Student: How does a binder grip a surface where greasy leucines and isoleucines lie among charged side chains, many of them acidic?

Tutor: It has to cover the nonpolar parts without burying unpartnered charges. That is the problem on our target, a transcriptional repressor from a Tissierellia bacterium. Every structure and ranking here is computed, and none is backed by experiment.

Student: The target's sequence is: MPLAQADILEALRWSGYKLTGPRLRVIKALIINHDKHLTVEELYDDINREDPPIGLATVYRTLNLLYELAVVTKLELGDGFDRYELADSSDHQHHHLLCSRCGSIIEVKEDFLDELEERLQRDYGFHVTGHHVKFYGLCQACYRK

Our starting minibinder, the first reference, is: DPDEELEEALLRAIRRNQEKYAAIVRELAENPGMDPDERAEKEVMALLASYRIEMNSRRLARVLRRMARKARQ

In silico complex, binder last:
């Protein structure tokens, strides 16, 4: 299956929305921090390390606009915080480890499920196009206590 | 073979984005008087091209690992 090459900026221009300075700053921050899976408030803090500051309401309005245009998707990590990521960063190589004791979330960027996916294809004829995996357990600090 | 087709598509996508990145950087360097809004948009376009190179490179590594495992079976 060829990869979709949708251009975020083309999608916005086609929809008739102007790429204002604040909108570009939100998009830039999403790109720069794509591996960090920041909450909306963390994204706001990152954006506002540079002048001029923009308001939290503006960040939310921009993210909602991008979400309605399918430029971003919401990311569910199970911690109750709002997160958005670029739509073409939905990469099934990411895993989330959730410490049941302290609540920390550990991001594992390697895709450890390649062999499982091959077995699913071989044994069941199932072509995996994505996965979202959460593991629950104890982080190193909590396990050692 | 679906993995070989995906490998080729990913390599083409990486090359296209490398070329796009280089062209944008050259344009920014050659036009210091560019309208500030246009410059900001071009800078985001370059960031997006770089991001797509990174993402497609990760996908390519996964495809190559899968192909290597199939070859050893």
């Amino acid at each position: 299956m060829p990869l979709a090459q949708a251009d975020i900026l083309e999608a916005l221009r086609w929809s008739g929305y102007k790429l204002t300075g604040p909108r570009l700053r939100v998009i830039k921050a999403l790109i720069i921090n794509h591996d960090k899976h920041l909450t909306v408030e963390e994204l706001y803090d990152d954006i506002n390390r540079e002048d001029p500051p923009i308001g939290l309401a503006t960040v939310y309005r921009t993210l909602n606009l991008l979400y309605e245009l399918a430029v971003v998707t919401k990311l569910e990590l199970g911690d109750g915080f709002d997160r958005y990521e670029l739509a073409d960063s939905s990469d099934h190589q990411h895993h989330h480890l959730l410490c049941s004791r302290c609540g920390s979330i550990i991001e594992v960027k390697e895709d450890f499920l390649d062999e499982l996916e091959e077995r699913l294809q071989r044994d069941y004829g199932f072509h995996v196009t994505g996965h979202h995996v959460k593991f629950y357990g104890l982080c190193q600090a909590c396990y050692r206590k | 073979d679906p993995d070989e087709e995906l490998e080729e598509a990913l390599l083409r996508a990486i090359r296209r984005n490398q070329e796009k990145y280089a062209a944008i950087v050259r344009e920014l360097a050659e036009n210091p008087g560019m309208d500030p809004d246009e410059r900001a948009e071009k800078e985001v376009m370059a960031l997006l091209a770089s991001y797509r190179i990174e993402m497609n490179s990760r996908r390519l590594a996964r495809v190559l690992r899968r192909m290597a495992r199939k070859a050893r079976q």

Step 1 changes the binder's methionine 55 to isoleucine. The methionine, on the second helix, rests against the target's His34.

Tutor: It ranks far worse, with no reliable placement on the target. Isoleucine branches close to the backbone and may fit poorly where a flexible chain lies comfortably.

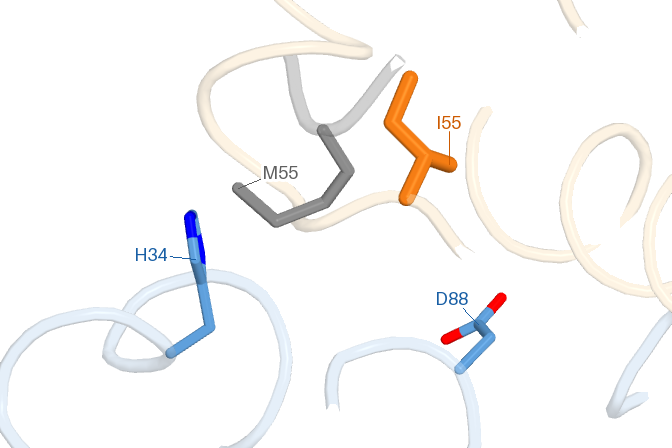
Methionine 55 to isoleucine, overlaid on the earlier pose, with the old side chain gray, the new one orange and target His34 and Asp88 blue. Each close-up shows one of several predicted models, with close polar atoms joined by dashes; the text follows the consensus of the predictions, so the two can differ.

Student: Step 2 is arginine 52 to glycine. The arginine hydrogen-bonds to the backbone of target Ala6 and pairs with Asp88.

Tutor: This ranks far worse, and the docking becomes uncertain. Glycine has no side chain to offer either partner and probably loosens the helix.

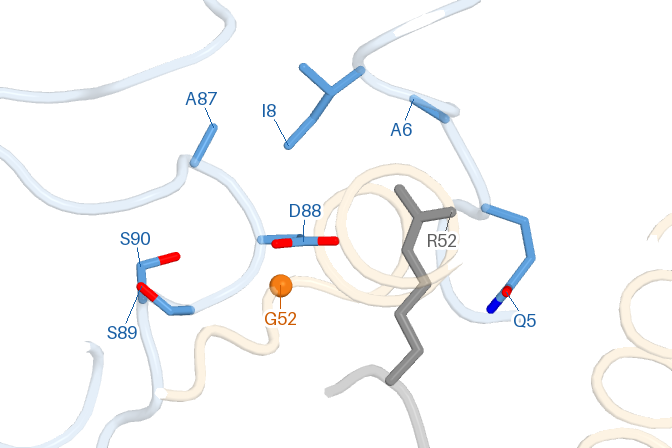
Arginine 52 to glycine, overlaid on the earlier pose, near target Ala6 and Asp88.

Student: Step 3 turns aspartate 37 to histidine, early in the second helix. The aspartate has no lasting contact with the target.

Tutor: The design ranks better and becomes the reference. Histidine hydrogen-bonds to the backbone of target Leu19, plausibly anchoring this end of the helix.

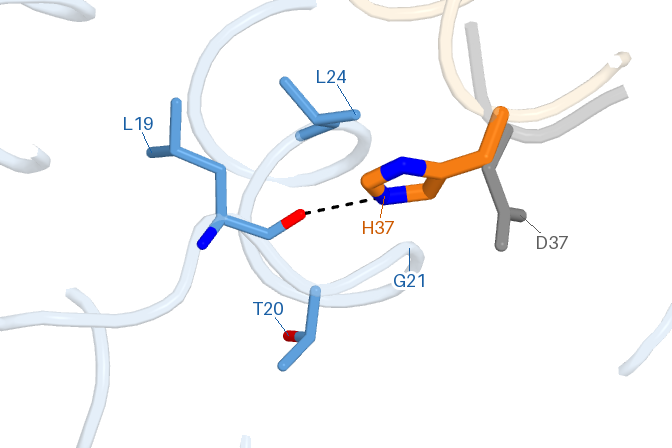
Aspartate 37 to histidine, beside target Leu19, Thr20, Gly21 and Leu24.

Student: Step 4 combines glutamate 7 to arginine, tyrosine 21 to histidine and methionine 45 to glutamate. Only the methionine touches the target steadily, at Leu9.

Tutor: Together they rank better, so all three carry forward. The first two, on the first helix, still make no steady contact. Glu45 keeps the packing on Leu9 but sits near the target's like-charged Asp7. These contacts don't explain the gain, and no single mutation can take credit.

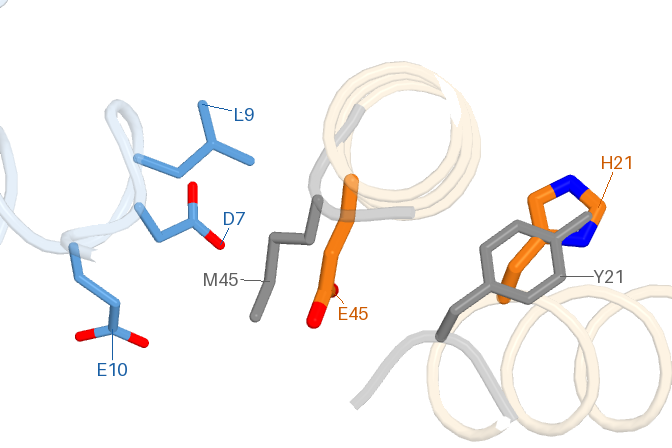
Methionine 45 to glutamate and tyrosine 21 to histidine, with target Asp7, Leu9 and Glu10.

Student: Step 5 swaps arginine 66 to lysine, where the arginine only grazes target Glu118.

Tutor: The ranking is essentially unchanged, so the reference stays. Lysine grazes the same residue, and the binder's Arg59 picks up packing on target Asp91. Either positive side chain seems adequate at this fringe.

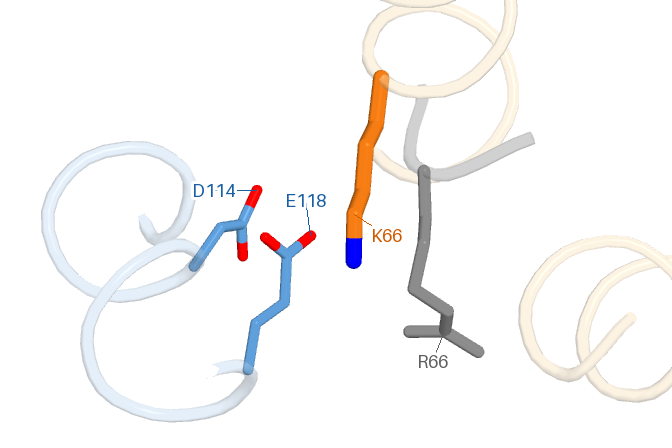
Arginine 66 to lysine, near target Asp114 and Glu118.

Student: And step 6, arginine 58 to leucine? The arginine forms a salt bridge with target Asp35 but lies near the positive Lys109.

Tutor: It ranks about level and isn't kept. Leucine just brushes target His94, while the binder's Arg62 gains packing on Asp114. Losing an attraction and a repulsion together may roughly cancel.

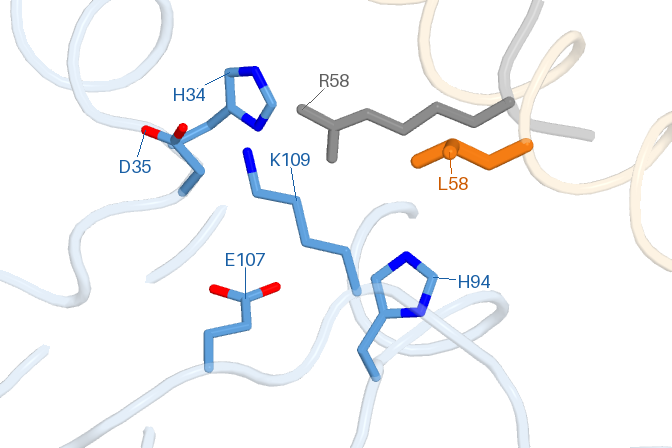
Arginine 58 to leucine, with target Asp35, His94 and Lys109.

Student: Step 7 brings glutamate 41 to lysine, arginine 62 to glutamine and arginine 65 to leucine. On the target, Glu41 pairs with Arg13 and lies against Leu19 and Leu24. Arg62 hydrogen-bonds to Gln93 and leans on Asp111, which Arg65 barely reaches.

Tutor: That set ranks far worse. Lys41 keeps the packing but loses the salt bridge, Gln62 bonds to the backbone of target Lys109, and Leu65 has no steady partner. The binder's Arg66 gains a bridge to Asp114, while Arg58 loses its bridge to Asp35. Reversing a charge near Arg13 and removing positive charges near acids could both hurt, but their effects can't be separated.

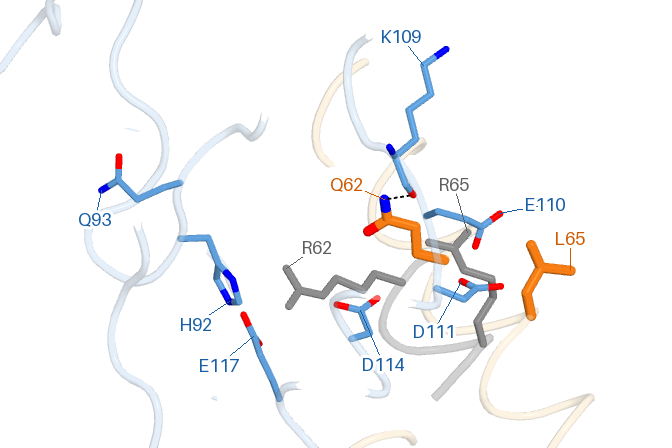
Arginine 62 to glutamine and arginine 65 to leucine, near target Gln93, Lys109 and Asp111.

Student: Step 8 takes tyrosine 51 to lysine, arginine 59 to tyrosine and arginine 65 to lysine. Tyr51 packs against the target's Ile31, His34, Leu86 and Asp88 and bonds to the Ser89 backbone. Arg59 pairs with Asp88 and Asp91, and Arg65 skims Asp111.

Tutor: The variant ranks far worse and finds no dependable binding position. I suspect the loss of the ring at 51, which covers a partly nonpolar patch, though this step doesn't isolate it.

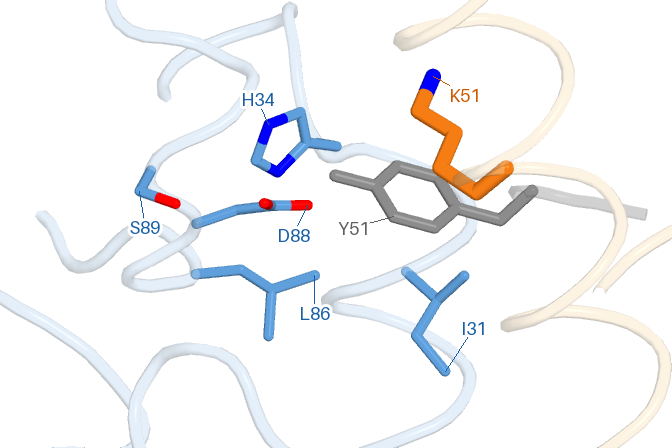
Tyrosine 51 to lysine, with target Ile31, His34, Leu86, Asp88 and Ser89.

Student: Step 9 is leucine 47 to isoleucine. The leucine nestles against target Lys28, Ile31 and Ile32.

Tutor: It ranks worse. Isoleucine touches the same residues, so the contacts give no explanation. Its branching may suit the helix or the local shape less well.

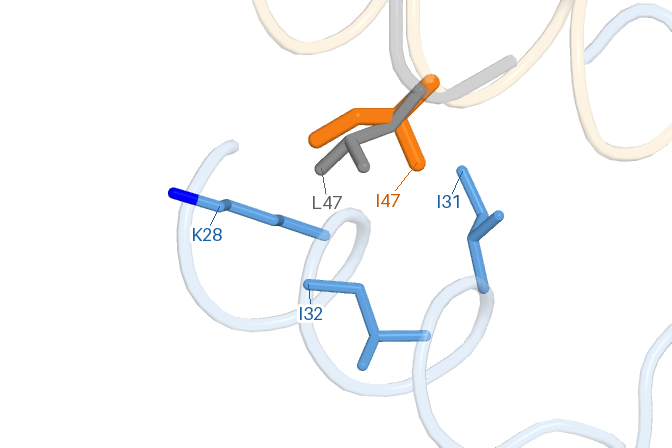
Leucine 47 to isoleucine, against target Lys28, Ile31 and Ile32.

Student: Step 10 changes histidine 37 to glutamate, at the hydrogen bond to the backbone of target Leu19.

Tutor: The result ranks far worse, with glutamate hardly touching Leu19. Both acids tried here fall below histidine, perhaps because a carboxylate cannot donate a hydrogen bond to a backbone carbonyl.

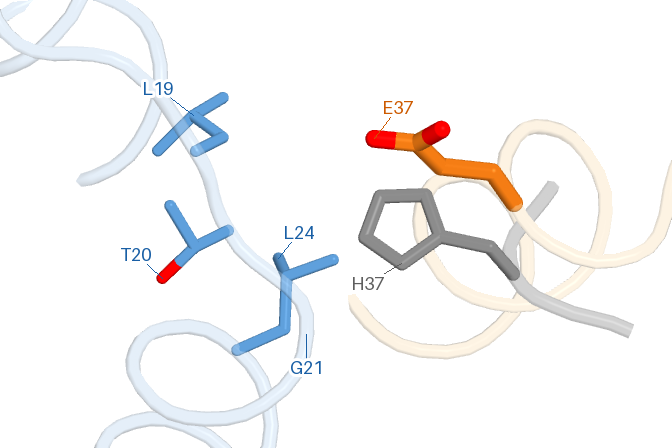
Histidine 37 to glutamate, beside target Leu19, Thr20, Gly21 and Leu24.

Student: What about step 11, arginine 59 to serine? The arginine bridges to target Asp88 and Asp91 and also bonds to the Asp88 backbone.

Tutor: The ranking hardly moves, and the reference stands. Serine holds no steady contact, so those interactions look dispensable, possibly because water competes well for exposed charges.

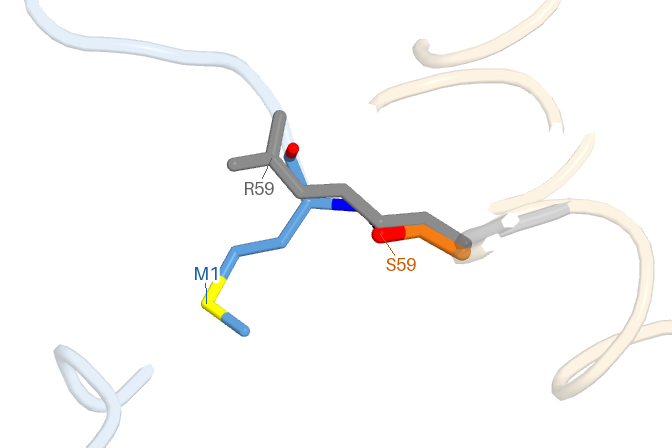
Arginine 59 to serine, with the earlier binder overlaid on the new pose and target Met1 drawn.

Student: Step 12 joins leucine 48 to histidine, arginine 62 to valine and arginine 69 to proline. On the target, Leu48 covers Ile8 and Ile31, Arg62 meets Gln93 and Asp111, and Arg69 pairs with Asp114 and Glu118.

Tutor: This combination ranks far worse. His48 still reaches both isoleucines and adds Asp7, but Val62 and Pro69 have no stable partners, and the binder's Leu47 slips off Ile31. A polar ring on a greasy patch, lost charges and a proline in a helix are all plausible causes.

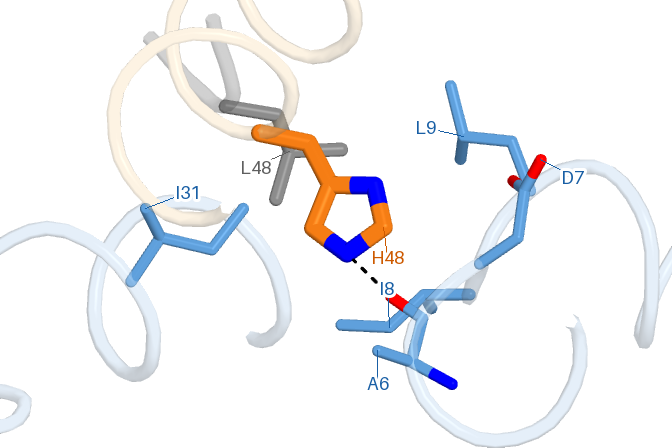
Leucine 48 to histidine, near target Asp7, Ile8, Leu9 and Ile31.

Student: Step 13 is alanine 40 to leucine. The alanine only just reaches target Leu24.

Tutor: It ranks better and is the new reference. Leucine settles against Leu24, probably filling space that alanine leaves open. The target's Lys28 also gains a salt bridge from the binder's Glu43 and packing from Val44.

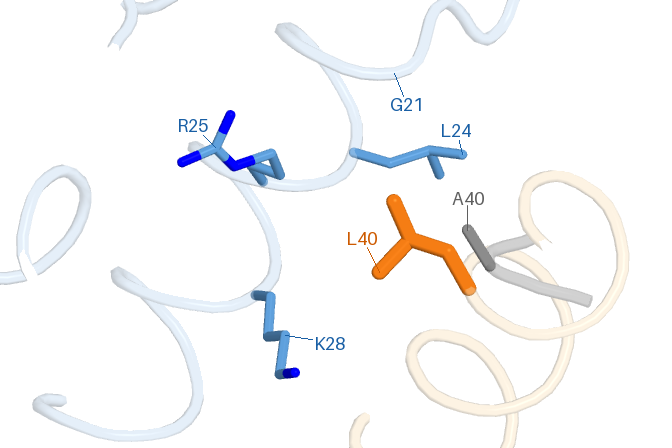
Alanine 40 to leucine, with target Gly21, Leu24, Arg25 and Lys28.

Student: Step 14 tries methionine 55 to lysine. In this reference, methionine makes only glancing contact with target His34 and Asp88.

Tutor: It ranks much the same and is not adopted. Lysine lies against Asp88 and forms a salt bridge with it, to no clear benefit. Set beside the isoleucine result, this suggests a preference for a flexible, unbranched chain.

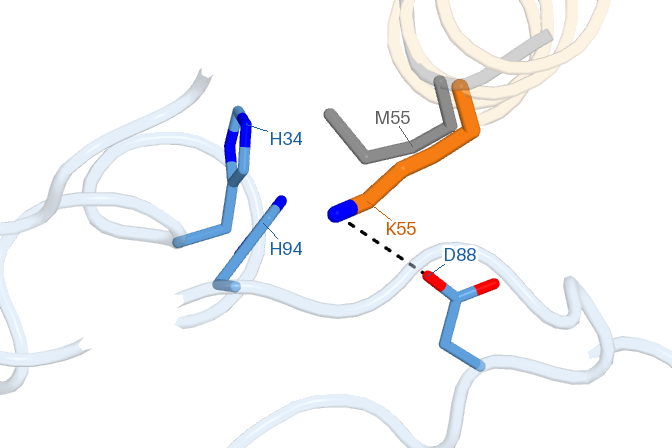
Methionine 55 to lysine, near target His34, Asp88 and His94.

Student: Step 15 converts glutamate 54 to proline. The glutamate hydrogen-bonds to target His34 and sits near the like-charged Asp35.

Tutor: Proline ranks far worse, leaving no trustworthy model of the complex. It cannot make that bond and likely kinks the helix in the middle of the interface.

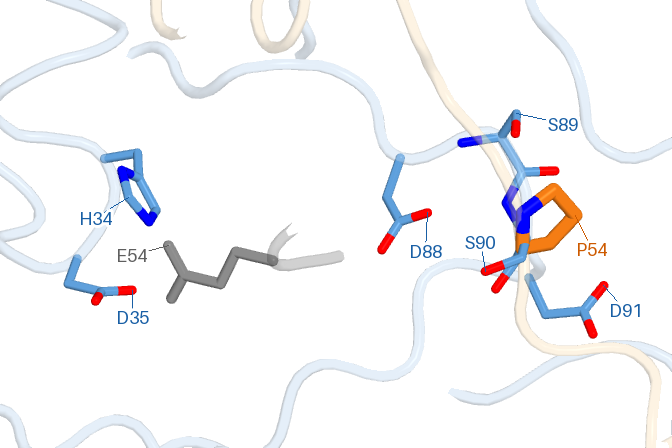
Glutamate 54 to proline, overlaid on the earlier pose, near target His34 and Asp35.

Student: In step 16 we have valine 44 to glutamate. The valine sits among target Leu9, Leu24 and Lys28.

Tutor: That ranks far worse, and no convincing binding arrangement emerges. Burying a carboxylate between leucines probably costs more than the nearby lysine can repay.

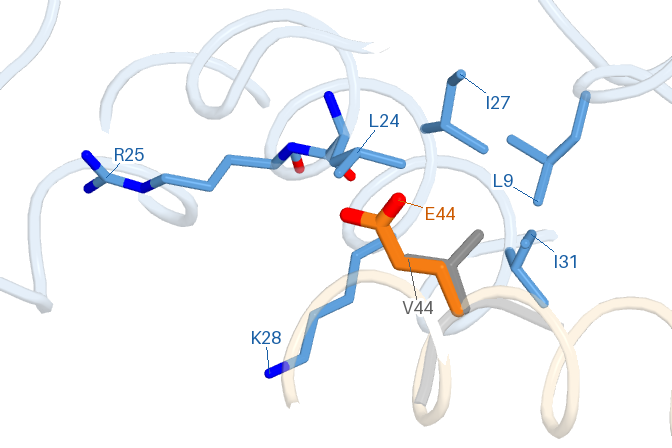
Valine 44 to glutamate, overlaid on the earlier pose, among target Leu9, Leu24 and Lys28.

Student: Step 17 groups leucine 10 to tyrosine, glutamate 41 to isoleucine and arginine 52 to tyrosine. On the target, Leu10 touches Leu3, Glu41 meets Arg13 and Leu19, and Arg52 lies along Gln5 and Asp7, bonding to the Ala6 backbone.

Tutor: Overall the ranking holds steady, so the reference remains. Tyr10 keeps Leu3, Ile41 packs against Leu24, and Tyr52 rests on Asp7 while bonding to the Ile8 backbone. New contacts may offset lost ones, and tyrosine, unlike glycine, can still reach that loop.

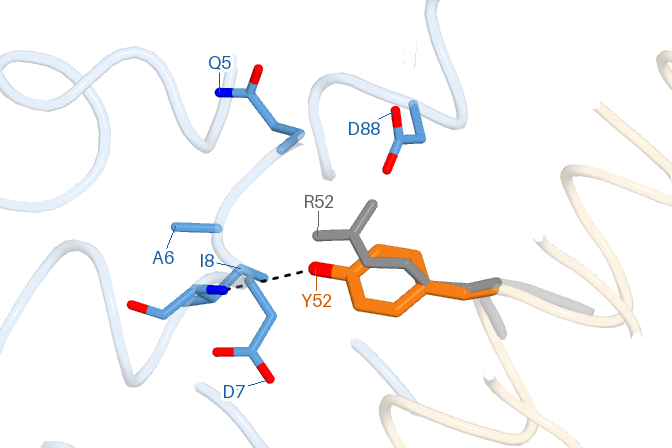
Arginine 52 to tyrosine, beside target Gln5, Ala6, Asp7 and Ile8.

Student: Step 18 has leucine 10 to tyrosine, glutamate 45 to methionine and arginine 58 to lysine. Leu10 touches target Leu3, Glu45 now meets Arg13 as well as Leu9, and Arg58 pairs with Asp35 while resting on Lys109.

Tutor: It ranks on a par with the reference and is set aside. Tyr10 loses Leu3, Met45 only skims Leu9, and Lys58 keeps the bridge to Asp35. That is further reason not to credit Glu45 alone for step 4.

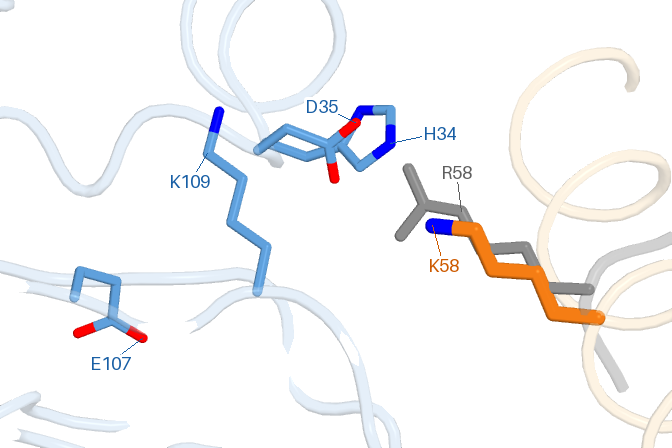
Arginine 58 to lysine, near target His34, Asp35 and Lys109.

Student: Step 19 is glutamate 41 to aspartate, where glutamate pairs with target Arg13 and lies against Leu19.

Tutor: The variant ranks worse. Aspartate keeps the salt bridge but packs on Leu24 instead, and the binder's Glu45 loses Leu9. The shorter acid may hold its bridge at the expense of nearby packing.

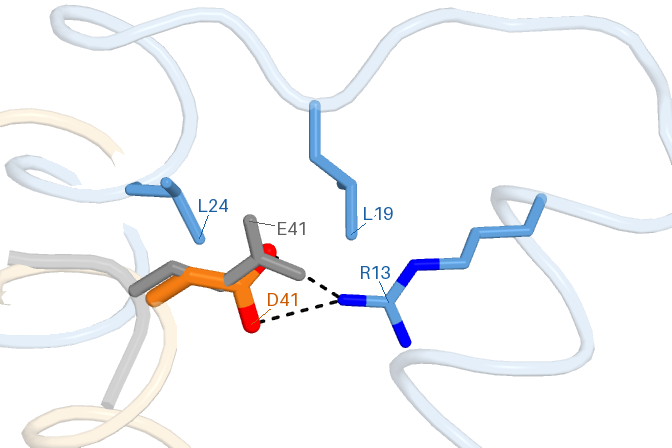
Glutamate 41 to aspartate, with target Arg13, Leu19 and Leu24.

Student: Which design comes out best, then?

Tutor: The reference from step 13, which ranks far better than the start and has a confidently predicted interface. It carries Arg7, His21, His37, Leu40 and Glu45: DPDEELREALLRAIRRNQEKHAAIVRELAENPGMDPHERLEKEVEALLASYRIEMNSRRLARVLRRMARKARQ

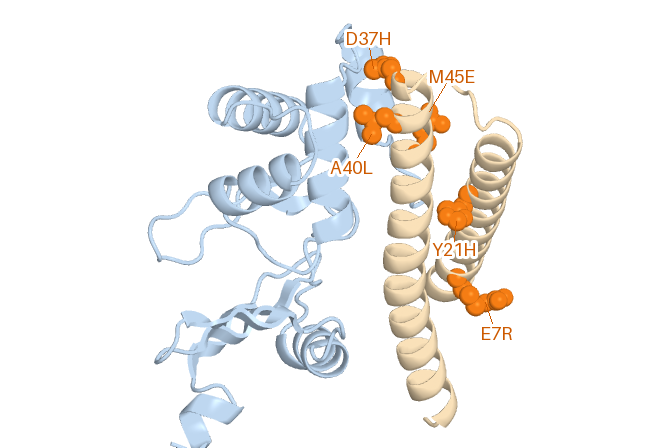
The final complex, with the target pale blue, the binder pale orange and side chains that differ from the start as orange spheres.

Student: What does this target want from a binder?

Tutor: The predictions favor a long helix presenting nonpolar side chains to the target's Leu9, Leu24, Ile31 and Ile32, with leucine at binder position 40, valine at 44 and leucine at 47. They favor histidine at 37 for the Leu19 backbone, a large hydrogen-bonding residue at 52 and a flexible chain at 55. At 41, glutamate does better than aspartate, though isoleucine is tolerated in one combination.

Leu48, Tyr51 and the arginines at 62 and 69, which face the target's acidic residues, look worth keeping, but they change only alongside other mutations. Positions 58, 59 and 66 appear more forgiving. The predictions disfavor acids at 37 or 44, isoleucine at 47 or 55, and glycine or proline in the middle of the binding helix.